Researcher: The target, a chemotaxis protein from Aureimonas or possibly one domain of it, is: MSQPSAVSLSLVLERIGQELSRQAEAVRSLHTLVEAGSGPSTEALVTAQAIDTSSQHLGELSGLLQCLSGSAGDAFAPASCFEPMTLSGLRARLLGDAEENAESGEVDFF

The starting design, an 80-residue minibinder, is: MKKKKLKKIYADDFYVLFSALGKFIDKFSSDDEKLTKAKEIYEKYKKAFEKALEEDDEDPEELIELLAEAASEIVKILAS

Here is the predicted structure of the unmutated complex.
């Protein structure tokens, strides 16, 4: 039933661009926290968690691009390139999967 | 946390991202005009990024925005 086995390479590339823009916005918000966060330990913890999350997104996008550059199928993104991804929301958005339909989308409001 | 530390935290991620994008551009030769345009944009942004890594003046936010825009522009060109 839930088999996003073959996704257009051009569509995945477009979605990678969208995810990179989301990370730029997330880091913009982090810059504000970093400037304020040398004081309270609670804000320092939130900042560290947000940095780690953003770094993971960038790392997984980089790994995906490397896998896609080595793929044999030019028309489709191989499903095997998505298997190492641990960020399930990111993977679902790139594949167009409804796996995290309501919750994942609302995170962009940050 | 200082701006310098934040930039350093993301530097490896963005370096790897730019390397992956460069390899991706070299792989896709479906259109010489698109490849040439993508390489030109890639080189411009890579040069700006490398300069910003050497200088401590730039805000990490601006560097990340630059890299994200570069990657987005290049991916859009190759996908169009």

Where does it sit?

Modeller: Its first and third helices lie across a helical target surface, where L13, L20, V27, L58 and L65 offer hydrophobic contact and R28 a positive charge. All structures and binding effects here are computed, not measured. Each variant is compared with the parent sequence, the best design so far.

Researcher: What does A20M do in the binder's first helix?

Modeller: Predicted affinity falls. The alanine rests against target L65 and Q66, and methionine may be too long for that space, though the variant has no reliable placement to confirm it.

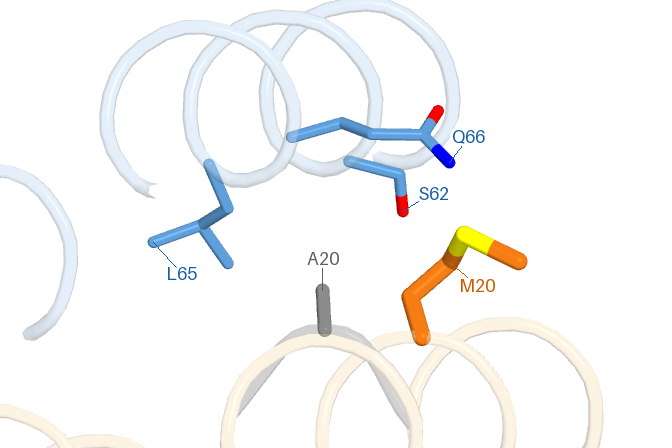
A20M near target L65 and Q66, with the old side chain gray, the new one orange and target residues blue. In every panel, a dashed line is a polar contact in that particular model; the description keeps to bonds found in a majority of the models.

Researcher: And Y10N with A71F?

Modeller: The pair underperforms in silico, and its position is uncertain. Binder Y10 covers target V27, I51, S54, S55 and L58, a patch that small, polar asparagine would probably fill poorly. Binder A71 only grazes target L20, but added bulk there could also contribute.

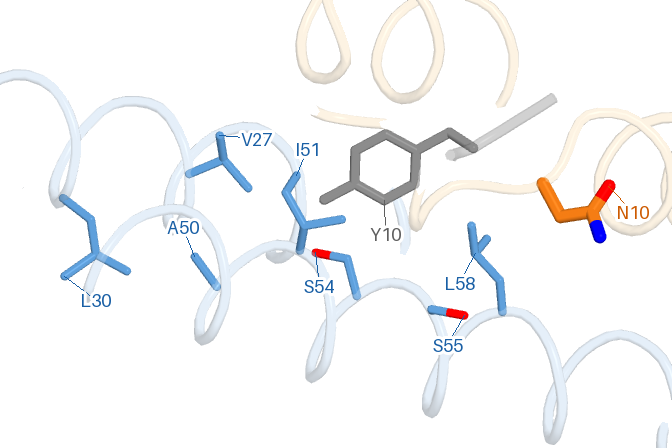
Y10N beside target V27, I51 and L58.

Researcher: What about D59N, E61L and E65K?

Modeller: They give a predicted loss, with no dependable pose. Binder E61 and E65 both form salt bridges with target R28, while loop residue D59 brushes target H31. Removing these acids and placing lysine near an arginine plausibly trades attraction for repulsion.

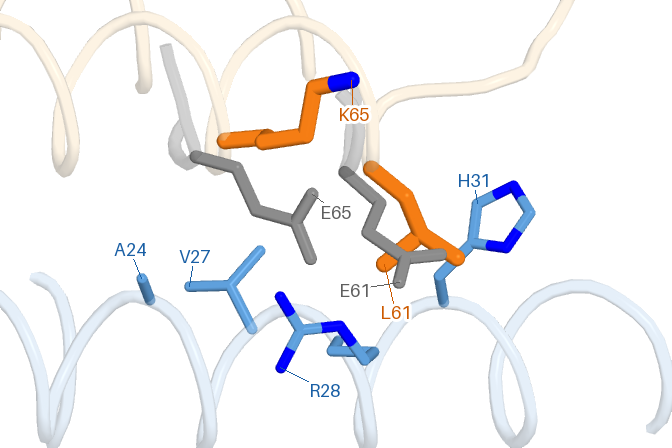
E61L and E65K overlaid on the parent's pose near target R28 and H31.

Researcher: How do K2F and K27M fare?

Modeller: Predicted affinity falls sharply. Binder K2 hardly reaches target V34, and K27 lies against target S69. Both lose their charge, but with no trustworthy pose, those modest contacts don't explain so large a drop.

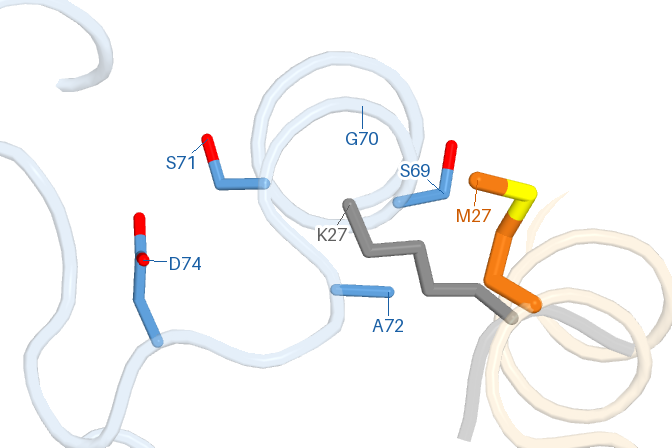
K27M near target S69, S71 and D74.

Researcher: And F24Y with E65Q?

Modeller: This variant underperforms in silico and cannot be placed with confidence. Binder F24 meets target L13, L68 and S69, where a hydroxyl might be awkward to bury. Glutamine also gives up the salt bridge to target R28, so either mutation could be responsible.

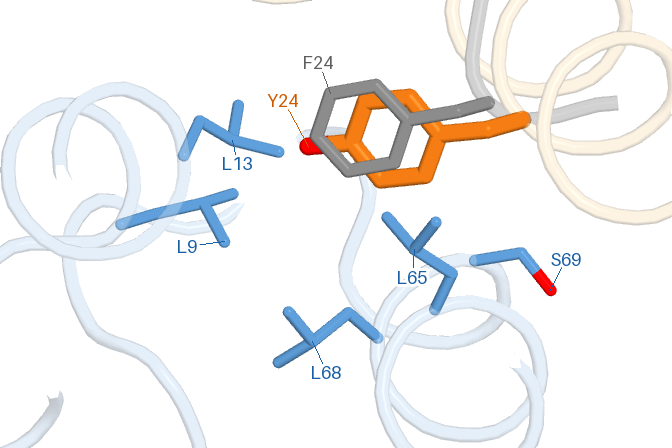
F24Y among target L13, L68 and S69.

Researcher: What happens with Y10F, F24I and S72R?

Modeller: Predicted affinity rises, and this becomes the parent sequence. Binder F10 keeps tyrosine's partners except target I51, I24 keeps those of phenylalanine, and position 72 still makes no lasting contact. Binder V16, F28 and E61 gain contact with target Q66, L13 and A24 respectively, while D13 loses its hydrogen bond to target S55. The helices may settle better, but no single mutation can take the credit.

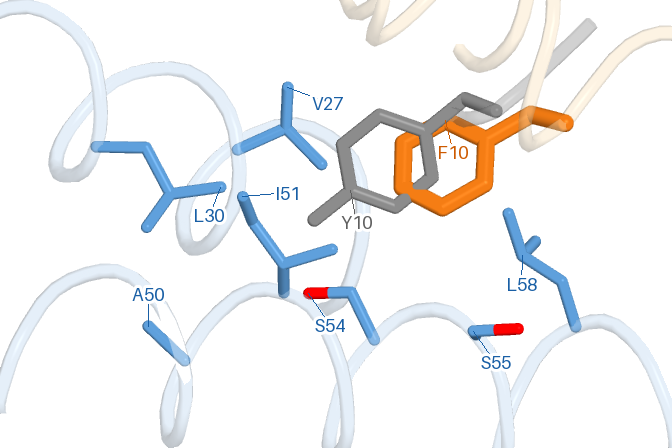
Y10F beside target V27, S54, S55 and L58.

Researcher: What of K2E, F10L and I24F?

Modeller: That is a predicted loss. Binder position 2 gives up the salt bridge it makes in this parent with target E43. Binder L10 reaches target I51 but leaves L58, and F24 adds target L9. The pose shifts, undoing the V16 and F28 contacts, so the cause is hard to localize.

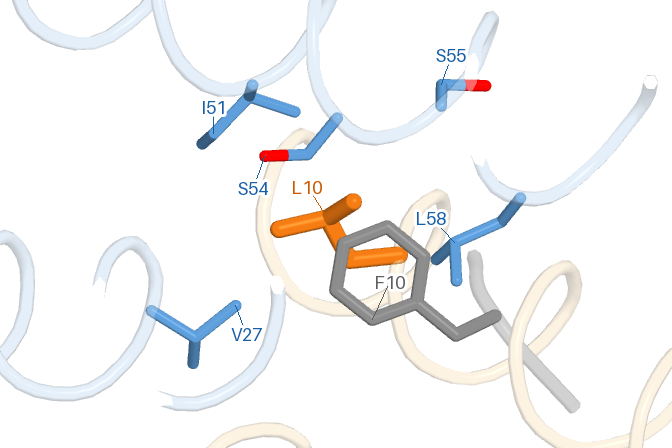
F10L beside target V27, I51 and L58.

Researcher: And K2S, D13L and K34S?

Modeller: The variant underperforms badly in silico, with no credible pose. Binder D13 touches target L58 and hydrogen-bonds to S62, a bond leucine cannot make. The bridge to target E43 is also forfeited, while binder K34, in the second helix, has no regular partner. Losing polar contacts is a plausible explanation.

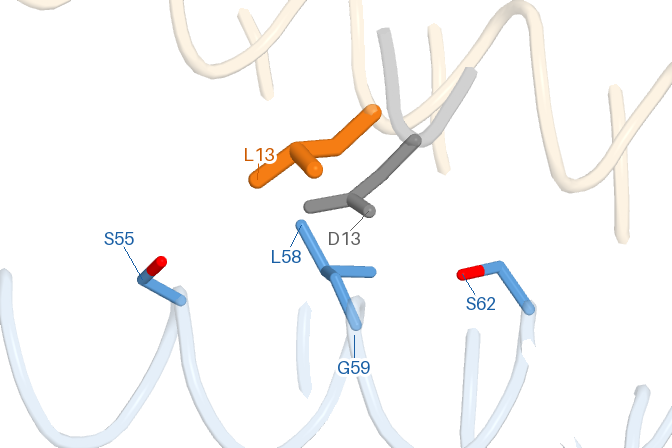
D13L overlaid on the parent's pose near target L58 and S62.

Researcher: How about I9N with K27F?

Modeller: The predicted loss is large, and the placement unresolved. Binder I9 only skims target I51 and S55. In this parent, K27 lies along target L9, L68 and S69 and hydrogen-bonds to the backbone of A72. Phenylalanine cannot donate that bond, though I9N may share the blame.

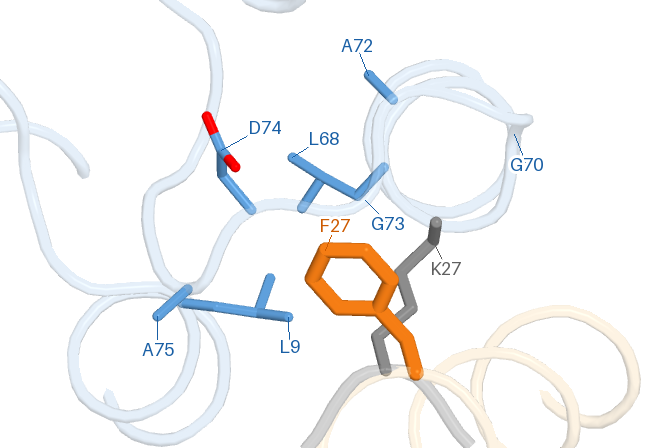
K27F overlaid on the parent's pose near target L9, A72 and D74.

Researcher: What does I64V do in the third helix?

Modeller: Predicted affinity is essentially unchanged, so the parent stays. The shorter side chain keeps target A24 and V27 but loses L20 and Q23. Other contacts, such as binder F10 with target L30, appear and may compensate.

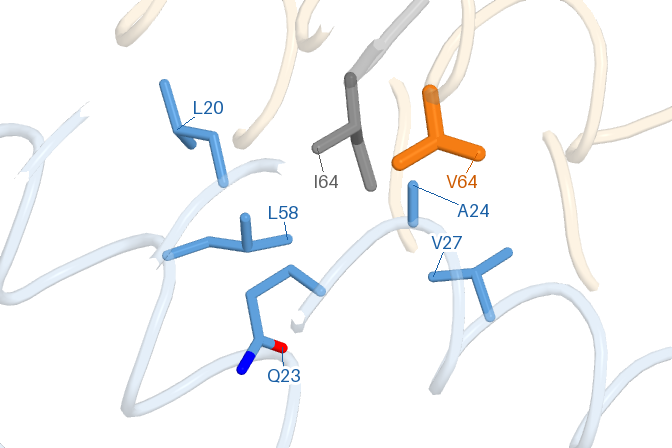
I64V facing target L20, Q23, A24 and V27.

Researcher: And A20I, E61N and A71N?

Modeller: Predicted affinity falls steeply, and no pose is convincing. Isoleucine may crowd target L65, as methionine may have. Binder E61 spans target A24, V27 and R28 and hydrogen-bonds to H31, a reach asparagine may lack. Binder position 71 also turns polar near target L13 and G17. These effects can't be separated.

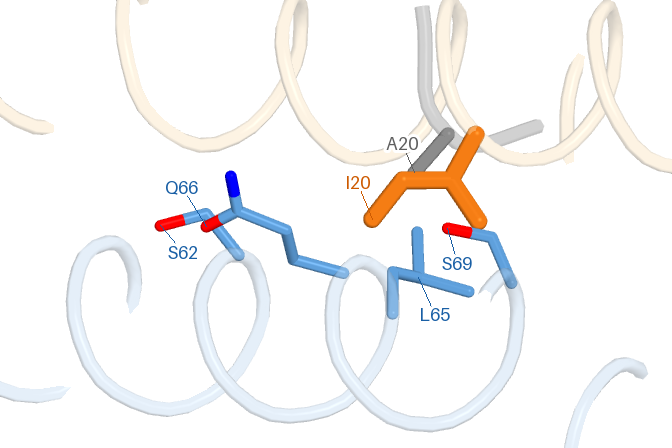
A20I overlaid on the parent's pose near target L65 and Q66.

Researcher: What comes of E62Y with I64W?

Modeller: Together they underperform in silico. Tryptophan keeps isoleucine's partners and adds target L58, but binder position 62 loses its salt bridge to target R28. The ring may fit awkwardly, or the charge may be missed; wider contact alone is not enough.

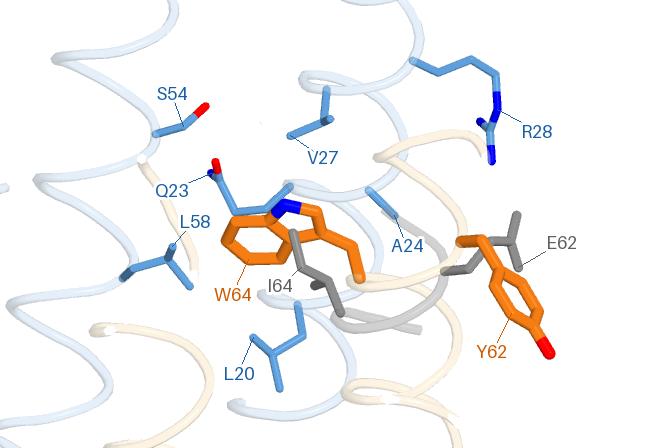
I64W and E62Y near target L20, V27, R28 and L58.

Researcher: And V75A, late in the third helix?

Modeller: It outperforms the parent in silico and is carried forward. Valine touches target S10 and L13, whereas alanine touches L13 and E14. Across the interface, binder K27 gains contact with target D74 and a hydrogen bond to the G73 backbone, though binder F28 leaves target L13. The smaller side chain may let this end sit more snugly.

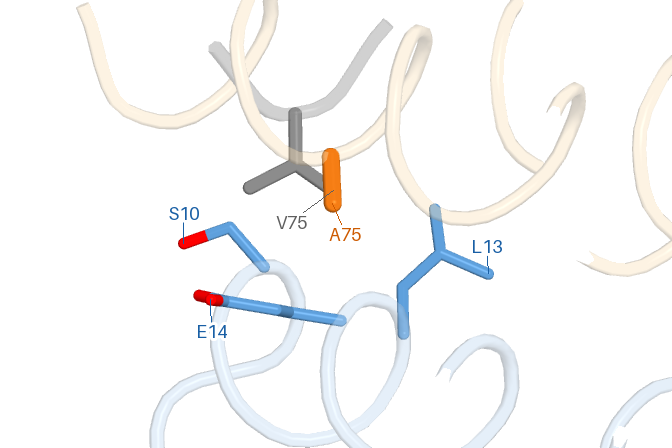
V75A beside target S10, L13 and E14.

Researcher: What about E62I with R72S?

Modeller: There is no clear predicted change, and neither is kept. The bridge from binder E62 to target R28 disappears. So do the hydrogen bonds that R72 makes in this parent to target S21 and the G17 backbone, while serine bonds to target E14 instead. Neither original residue looks indispensable, although the effects could offset each other.

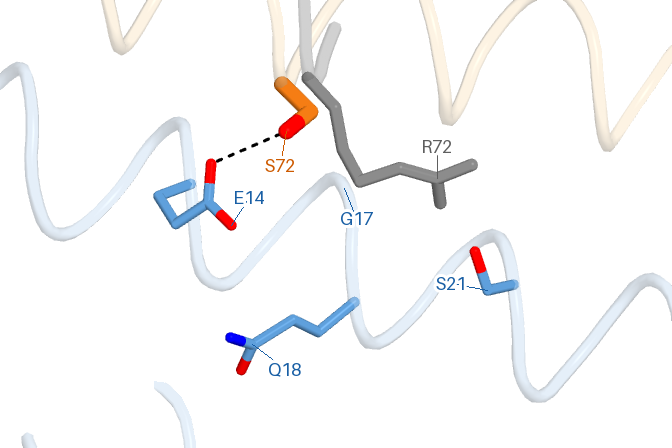
R72S near target E14, G17 and S21.

Researcher: How do K2S and L17I compare?

Modeller: They bring a predicted gain and enter the parent sequence. Binder position 2 has no stable contact here, before or after. Binder L17 meets target L61 and S62, while isoleucine meets L20, S62 and L65, and binder D13 regains its hydrogen bond to target S62. The branched side chain probably suits these leucines, though its effect isn't isolated.

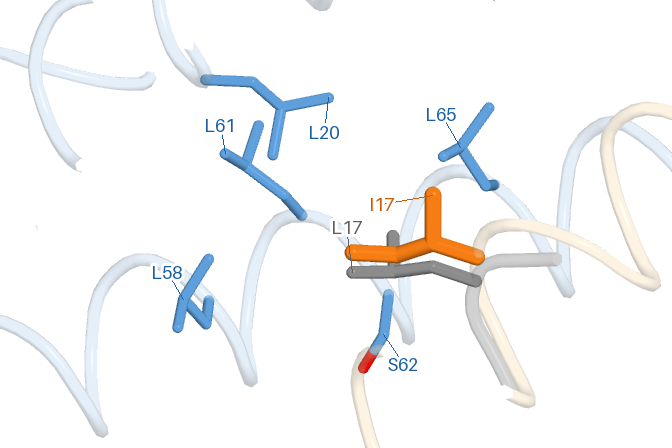
L17I among target L20, L61, S62 and L65.

Researcher: And K27H with A75Y?

Modeller: Predicted affinity falls. Binder K27 reaches target L9 and D74 and bonds to the backbone of S71 and G73. The shorter histidine bonds to the backbone of S69 and S71, losing L9 and D74. Tyrosine hydrogen-bonds to target E14 but leaves L13. Lost reach, added bulk or both may outweigh the new bonds.

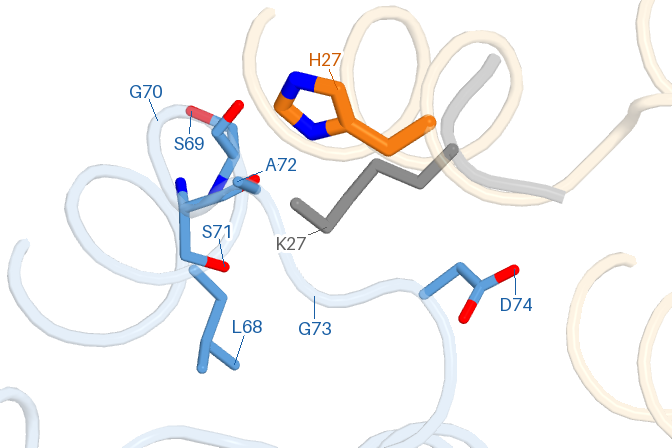
K27H near target S69, S71, G73 and D74.

Researcher: Which design is best overall?

Modeller: The one carrying K2S, Y10F, L17I, F24I, S72R and V75A, with a large predicted gain over the start and a confidently modelled interface: MSKKKLKKIFADDFYVIFSALGKIIDKFSSDDEKLTKAKEIYEKYKKAFEKALEEDDEDPEELIELLAEAAREIAKILAS

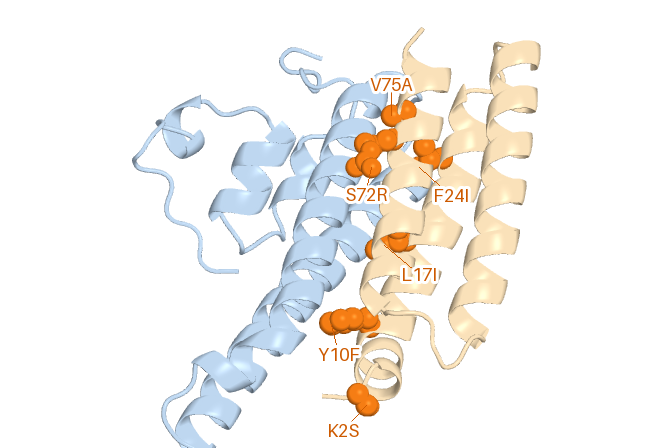
The final complex, target pale blue and binder pale orange, with side chains that differ from the start as orange spheres.

Researcher: So what does this target want from a binder?

Modeller: The predictions favor a fitted hydrophobic core: binder F10 over target V27 and L58, I17 between target L20 and L65, I24 against target L13 and L68, and isoleucine or valine at 64 over target A24 and V27. They favor alanine at binder positions 20 and 75, facing target L65 and L13.

Around that core, they favor binder D13 bonding to target S62, a long, positive K27 reaching the target loop from S71 to D74, and binder E61 and E65 near target R28 and S21. They argue against bulk at 20, 64 or 75, a small polar residue at 10, replacing D13 or K27, and stripping the acids near target R28, although most of those warnings come from combined mutations.